# An antibody Fv against a bacterial GNAT family N-acetyltransferase

The surface covered by this antibody Fv lay on a bacterial GNAT family N-acetyltransferase. It centred on a loop near the N-terminus of the target sequence, where aromatic, acidic, basic and aliphatic side chains follow one another. The ends of nearby helices and a loop bearing a tryptophan completed the patch.

Target sequence: MEIAYSFDRIPTAQQIIELYNAAGLPRPTHDEKRIQQMYENSNLVVTAWVGEQLVGVSRCITDWVWSCYLADLAVSPDHKTTGIGKRLIELTKEKVGEQTMILLLSVPTAMEYYPKVGFSKENRSFIIHREK

Starting Fv: VH: QVQLVQSGAEVKKPGASVKVSCKAFGYTFIDHGIHWVRQAPGQGLEWVGWISPNSGLWRYAQKFQGRVTMTRDTSISTAYMELSRLRSDDTAVYYCARSNPEVGEYLDSWGQGTMVTVSS VL: DIQMTQSPSSVSASVGDRVTIACQASQYIGGQLNWYQQRPGKAPQLLIYKASNLQSGVPSRFSGSGSGTDFTLTINSLQPEDFATYYCQQNSTYPSTFGGGTKLEIK

Co-folded model of the target and the binder:
Amino acid sequence: MEIAYSFDRIPTAQQIIELYNAAGLPRPTHDEKRIQQMYENSNLVVTAWVGEQLVGVSRCITDWVWSCYLADLAVSPDHKTTGIGKRLIELTKEKVGEQTMILLLSVPTAMEYYPKVGFSKENRSFIIHREK
Amino acid sequence: QVQLVQSGAEVKKPGASVKVSCKAFGYTFIDHGIHWVRQAPGQGLEWVGWISPNSGLWRYAQKFQGRVTMTRDTSISTAYMELSRLRSDDTAVYYCARSNPEVGEYLDSWGQGTMVTVSS
Amino acid sequence: DIQMTQSPSSVSASVGDRVTIACQASQYIGGQLNWYQQRPGKAPQLLIYKASNLQSGVPSRFSGSGSGTDFTLTINSLQPEDFATYYCQQNSTYPSTFGGGTKLEIK
């Protein structure tokens, strides 16, 4: 099945929740309205599809000229070895341009993945954790 | 064959609203974004905003924020743009256009345009 | 918003001529630039996307170049159907913005 990438086909909250749960991405998938607001307030979303099935997504918040926070990267486990994650990152990088850094906070299970797709480990990160 | 067919010309008074429709043919409607672009008489093109028909998520140019609403009905493959509190400088041809999703947002098919005239 | 400046605003040329149209962005947009042709009374049609890629069905006499802030559309050996208005568009940053247009008229 051919994988179609899109900047235009934004998933429904239900499609997002299904992908996040399948991929094991720890997001508040029990709270559909919160998931919807996360996407409504993100200004760069790149999706990957097999037919009508969402198989990958990159959700970003960016100023287009300096900073891009890659908030979510999710790939269907049924398609993990097909290069979808790398392609989503490449499309994100092409869209924000060479003047813009892409920054993310990796889940523990992906710490060795991101260097393989072009990220450098960053020592200057500080976080105030969500309380809810 | 990809085709976007828009509703007919409208004449409105200042303060009124207009709703323009854009019916899609020849492709899977939810796979592509729909953009709205306007052109005042004798002037260039101005982006108004876009909608993802799959989810209904939208983005508007800030100039139109609060006055424009973009919606769609996926059961009839139709997108809509409604502009409220019309002013004389809203007089323009309004185009819908389909984006090509492969890489980047570029508008590969356009509707025929809908002339909206705002006069007192 | 990113302002797109096209030059010239109009040009007169003859069939067979070579014409170059410039488009300048007010800030860096990389290669996120598209070109459209609009014939009188018609909707625009996509010619070139991502600065230099020809849309399917567009004749090879059209070419695009540039990156960053400065871009060029070139039309080699003008044909009668090429007399139209040409617009550049950036899609790097919301809102997407267009240049003011270049009207290409028959001499």

Binder residues carry the prefix H: for the heavy chain or L: for the light chain, and residues without a prefix belong to the target. Numbering runs sequentially along each chain and follows no antibody scheme. All structures and outcomes came from comparing computed models, and none was measured.

In the starting design, the heavy chain held the target loop around D8, R9 and I10, while the light chain lay against W64 and the stretch from E94 to Q99. Each trial made one mutation in the template, meaning the best design up to that point.

## CDR-L3 beside W64

In trial 1, L:S92L was predicted to improve binding. The serine had only grazed W64 and K95, whereas the leucine rested against W64. A longer, nonpolar side chain probably covered part of the indole ring that serine could not reach. The mutation entered the template.

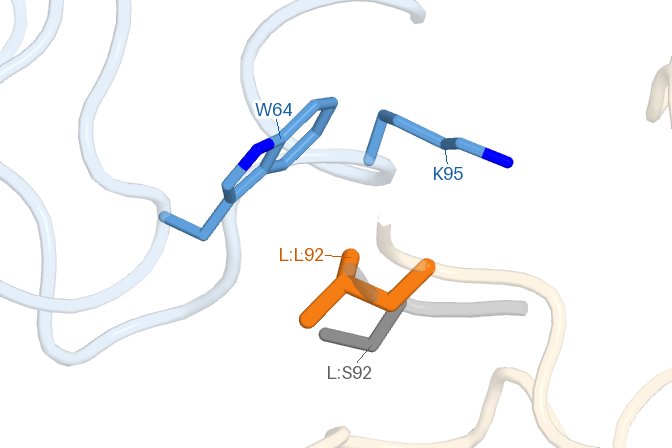
L:S92L is shown beside W64 and K95, with the old side chain in gray, the new one in orange and the target residues in blue. Only one of the repeated predictions is pictured each time, with dashes for its possible hydrogen bonds; the text counts only contacts that most of the models share.

## CDR-H2 along I10

H:S55H, in trial 2, ranked far lower than the template and was dropped. The serine had made a hydrogen bond to the backbone of I10 and sat against T12. The variant could not be placed reliably on the target, so the contacts of the histidine were unknown. A hydroxyl that reaches the main chain sits very close to its partner, and there may have been no room for a ring.

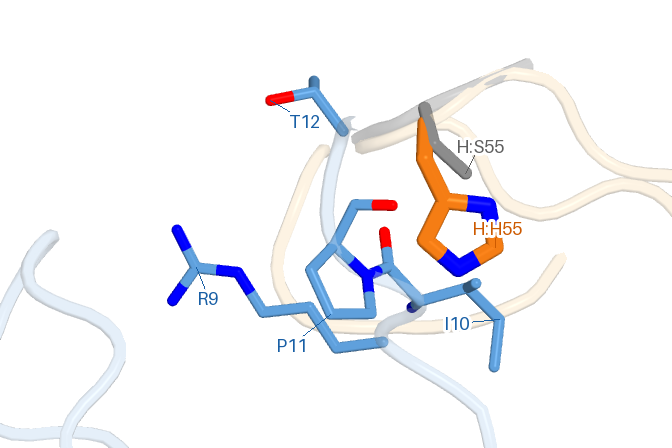
H:S55H is laid onto the earlier design's pose, near R9, I10, P11 and T12.

Trial 3 introduced H:L57K, which was predicted to impair binding severely. The leucine had lain against I10 and E40, but the lysine variant gave no trustworthy model of the complex. Although a lysine near a glutamate can look attractive, the likely cost was replacing the nonpolar cover on I10 with a flexible, charged side chain. The leucine stayed.

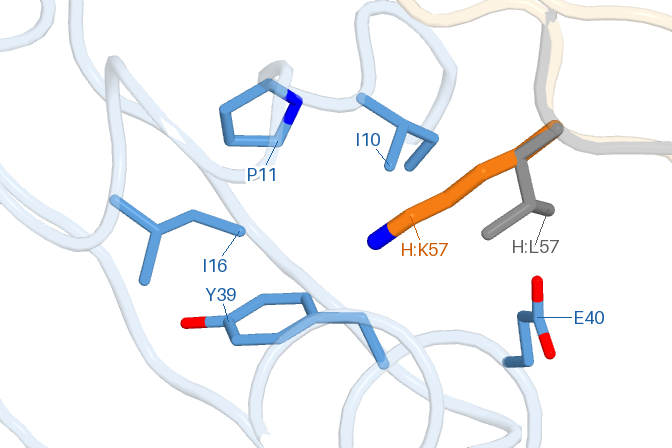
H:L57K is superimposed on the earlier design's pose, among I10, P11, I16, Y39 and E40.

## CDR-L1 at the helix bearing E94 and K95

With L:Q32W in trial 4, the Fv was predicted to bind more tightly. The glutamine had touched only K95. The tryptophan spread across F7, E94 and K95 and made hydrogen bonds to the backbone of E94 and K95. A broad aromatic face suits both a phenylalanine ring and the methylene stems of charged residues, which plausibly explained the gain. This variant became the template.

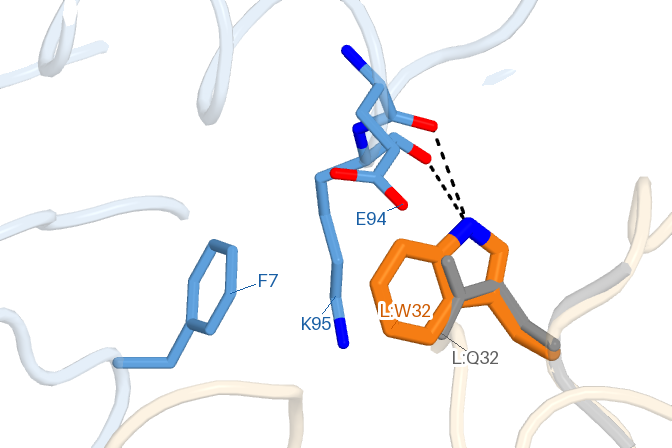
L:Q32W is shown with F7, E94 and K95.

## CDR-H2 between I10 and E40

H:L57I was predicted to be harmful in trial 5 and was not kept. The isoleucine still met I10, but it lost the contact that leucine had made with E40. The two side chains have the same size and differ in where they branch. Taken with the much larger penalty for lysine, this suggested that the position needed nonpolar character first, and the shape of leucine as well.

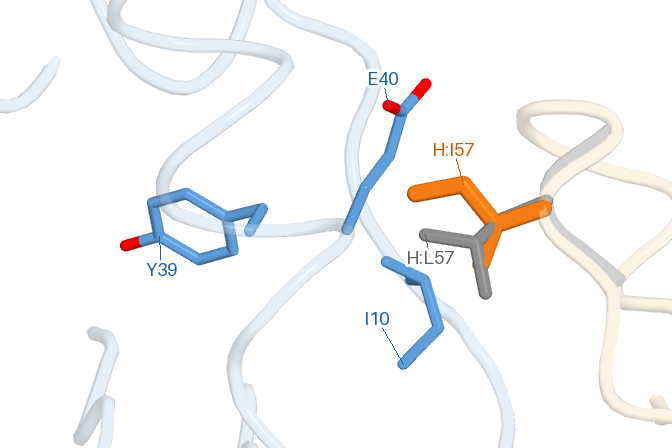
H:L57I appears next to I10, Y39 and E40.

## CDR-L3 facing D8

The variant in trial 6, L:Y94R, ranked higher and was carried forward. The tyrosine had touched W64 in the starting design but had no lasting target contact in the current template. The arginine formed a salt bridge with D8, and H:W50 gained a hydrogen bond to the same aspartate. Charge pairing was one possible cause. A substitution also takes something away, however, and removing the tyrosine ring could equally have helped.

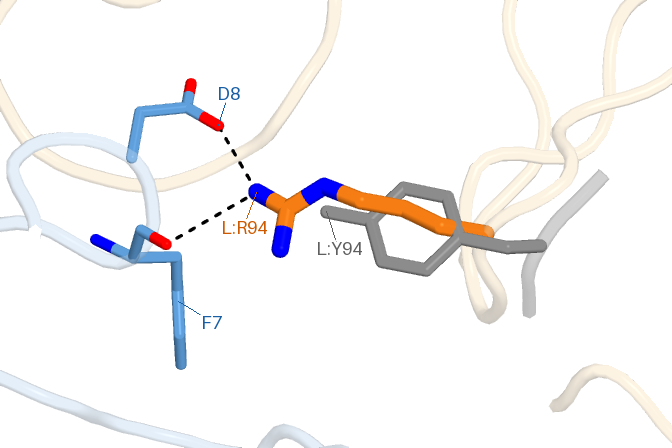
L:Y94R is drawn with F7 and D8.

Trial 7, L:S96R, left the ranking about where it was. The serine had made no persistent contact, and the arginine brought its positive charge close to that of K95. Elsewhere, the backbone of H:P101 gained a hydrogen bond to S6. The repulsion and the new bond may have offset each other, or both may have mattered little. The template kept its serine.

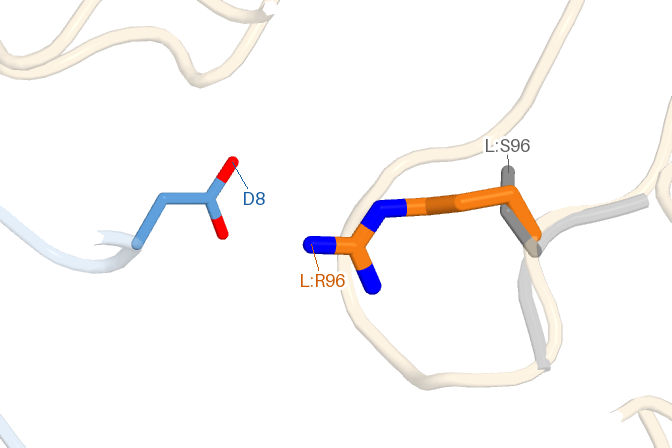
L:S96R is shown with D8.

## Around the heavy-chain contacts with D8 and I10

In trial 8, H:W58T was predicted to be helpful, and it joined the template. Neither residue at this CDR-H2 position engaged the target steadily, but other contacts shifted. The backbone of H:G33 gained a hydrogen bond to D8, H:S55 settled against I10, and H:P101 met D8. Meanwhile H:W50 lost its packing against D8, and H:V103 lost contact with F7 and the target's L91. The effect was presumably indirect, perhaps through the seating of CDR-H2, and no single contact accounted for it.

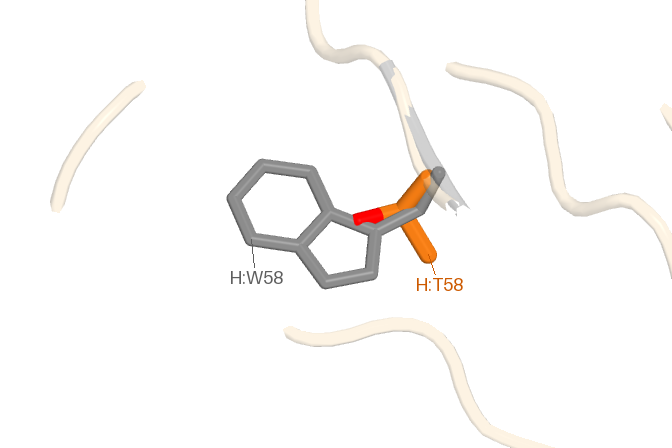
H:W58T is shown with no target residue close enough to be drawn.

## The contacts with K95 and R9

L:N91S was predicted to be harmless in trial 9, but it offered no gain and was not adopted. Asparagine and serine both bonded to K95 through their own backbone. Such a hydrogen bond can survive a change of side chain as long as the loop keeps its shape, which probably explained the tolerance at this CDR-L3 position.

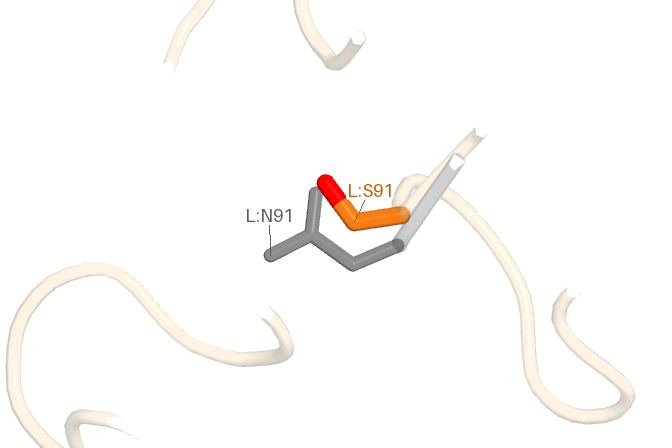
L:N91S appears without target residues, none being near enough to draw.

Trial 10 tested H:I30V, which ranked level with the template. The isoleucine in CDR-H1 had leaned on R9, and the valine, shorter by one carbon, scarcely reached it. That bit of packing seemed to contribute little. The template was left unchanged.

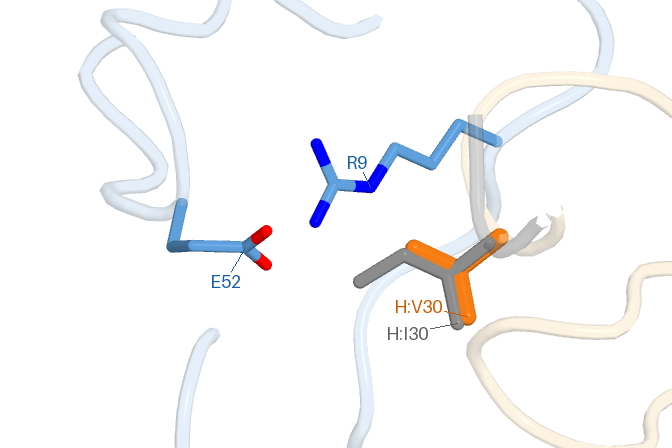
H:I30V is shown near R9 and E52.

Predicted binding hardly changed with L:W32F in trial 11. In this template the tryptophan had contacted F7, E94 and K95, with a hydrogen bond to the backbone of K95. The phenylalanine retained only the packing against K95, so the extra contacts of tryptophan appeared dispensable. Glutamine had also touched K95 and had ranked below tryptophan, which suggested that the useful feature was an aromatic ring against the lysine. Tryptophan remained in place.

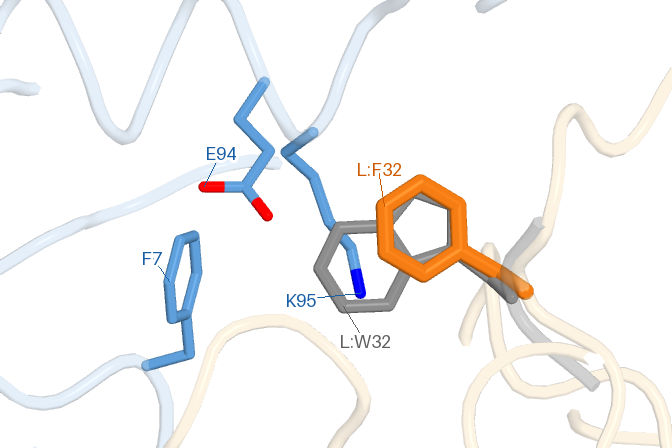
L:W32F is drawn beside F7, E94 and K95.

H:D31S, in trial 12, was predicted to be neutral and was not taken forward. The aspartate in CDR-H1 had formed a salt bridge with R9, while the serine only brushed S6 and R9. The contacts of H:G33 and H:P101 with D8 also disappeared. Salt bridges at a protein surface often yield little net energy, because both charges interact well with water when apart, and that may have applied here.

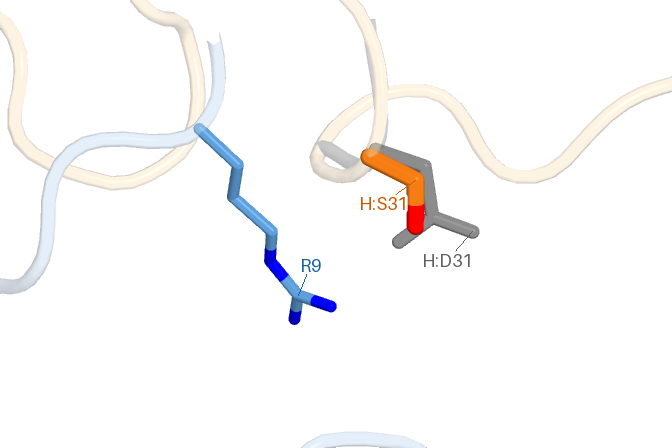
H:D31S is shown opposite R9.

## CDR-H3 near F7 and D8

In trial 13, H:E105D ranked neither higher nor lower to any real degree. The glutamate had made only glancing contact with F7. The aspartate placed its negative charge near that of D8, and H:P101 lost its packing against D8. Both changes looked unfavorable, so the contacts did not explain the even result. The glutamate was retained.

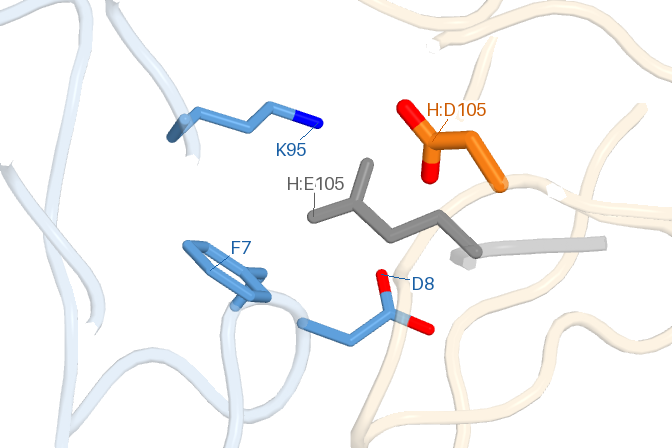
H:E105D appears with F7, D8 and K95.

H:Y106A was predicted to improve binding in trial 14 and became part of the template. Neither tyrosine nor alanine had a stable contact with the target. After the mutation, the backbone of H:I30 bonded to R9, H:H35 bonded to D8, and H:W50 traded its hydrogen bond to D8 for packing. The bond from H:G33 to D8 and the packing of H:S55 against I10 were lost. As at H:58, removing a large aromatic side chain may have let neighboring loops settle differently, although the mixed gains and losses did not establish a cause.

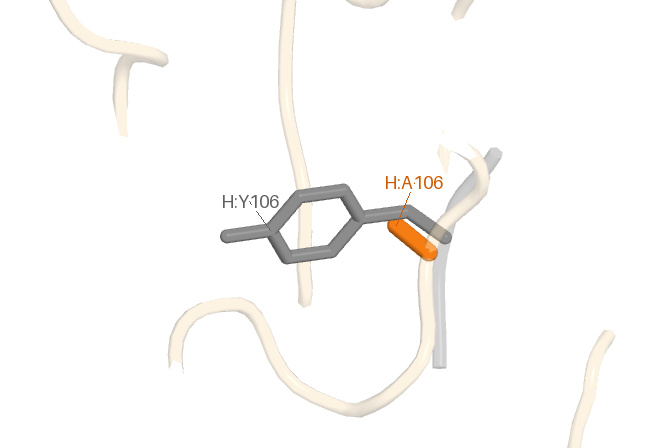
H:Y106A is shown with no target residue within drawing distance.

## CDR-L1 beside Q99

Trial 15, L:Y28T, made no appreciable difference to predicted binding. The tyrosine had rested on Q99, whereas the threonine just skimmed V65 and Q99. Across the interface, H:S55 regained its packing against I10. An aromatic ring seemed unnecessary on this polar loop, but with no gain from the change, the template kept the tyrosine.

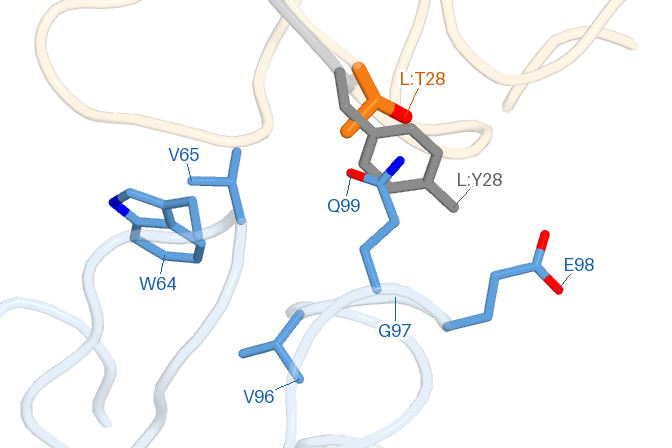
L:Y28T is drawn with W64, V65 and the stretch from V96 to Q99.

## The charges at D8 and R9

With L:R94T in trial 16, the Fv ranked about the same, and the arginine stayed. It had formed a salt bridge with D8 and a hydrogen bond to the backbone of F7, while the threonine held no consistent contact. This result bore on trial 6: if both interactions could be lost without penalty, the earlier gain may have come mainly from removing tyrosine. Alternatively, the heavy-chain contacts that had since formed around D8 may have made the bridge redundant.

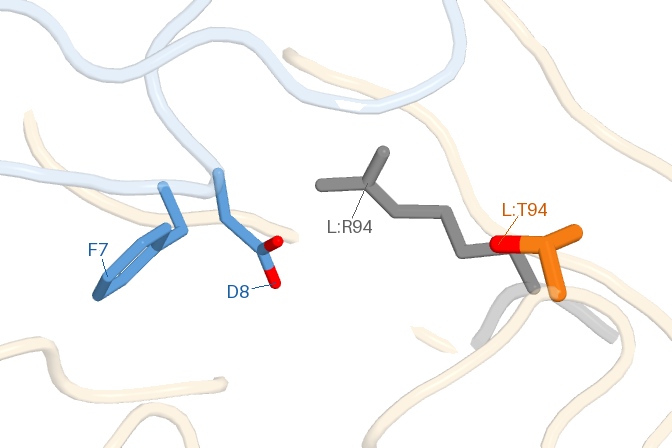
L:R94T is shown beside F7 and D8.

Trial 17 applied H:D31S to the template that now carried H:Y106A, and the mutation was predicted to be harmless. The salt bridge to R9 gave way to a faint contact with the same residue. The agreement with trial 12 strengthened the inference that this charge pair added little. The aspartate was kept.

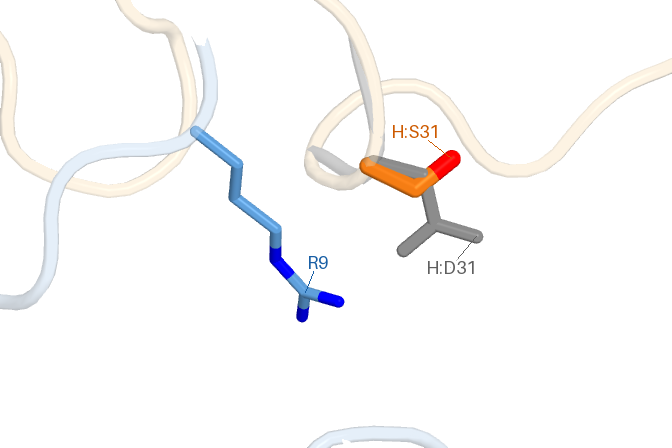
H:D31S is drawn with R9.

## The interface as a whole

The best design carried L:S92L + L:Q32W + L:Y94R + H:W58T + H:Y106A. It ranked far higher than the start, and its interface was predicted with confidence.

Final Fv: VH: QVQLVQSGAEVKKPGASVKVSCKAFGYTFIDHGIHWVRQAPGQGLEWVGWISPNSGLTRYAQKFQGRVTMTRDTSISTAYMELSRLRSDDTAVYYCARSNPEVGEALDSWGQGTMVTVSS VL: DIQMTQSPSSVSASVGDRVTIACQASQYIGGWLNWYQQRPGKAPQLLIYKASNLQSGVPSRFSGSGSGTDFTLTINSLQPEDFATYYCQQNLTRPSTFGGGTKLEIK

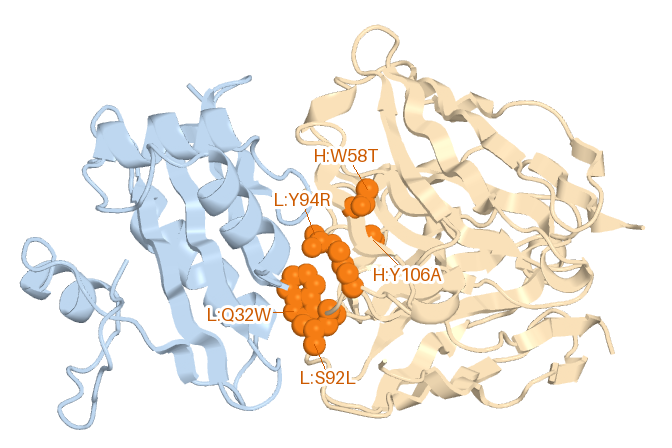
The whole final complex is shown with the target in pale blue, the binder in pale orange and the side chains that differ from the start as orange spheres.

The predictions favored a close fit of CDR-H2 to the target loop around I10, with a small serine at H:55 and a leucine at H:57 spanning I10 and E40. In the final model, H:S52 and H:N54 also bonded to the backbone of that loop, and H:H35, H:W50 and H:S99 surrounded D8, although none of these was varied. On the light chain, the predictions favored an aromatic ring at L:32 against K95, either tryptophan or phenylalanine, and a leucine at L:92 against W64. Arginine and threonine served about equally at L:94, and smaller residues were preferred at H:58 and H:106, which had no steady contact with the target.

The substitutions tried at H:30, H:31, H:105, L:28, L:91 and L:96 were tolerated, and neither the salt bridge to R9 nor the one to D8 appeared essential on its own. The predictions argued against tyrosine at L:94 and against the original bulky aromatics at H:58 and H:106. They also disfavored isoleucine at H:57 and, most strongly, lysine at H:57 or histidine at H:55.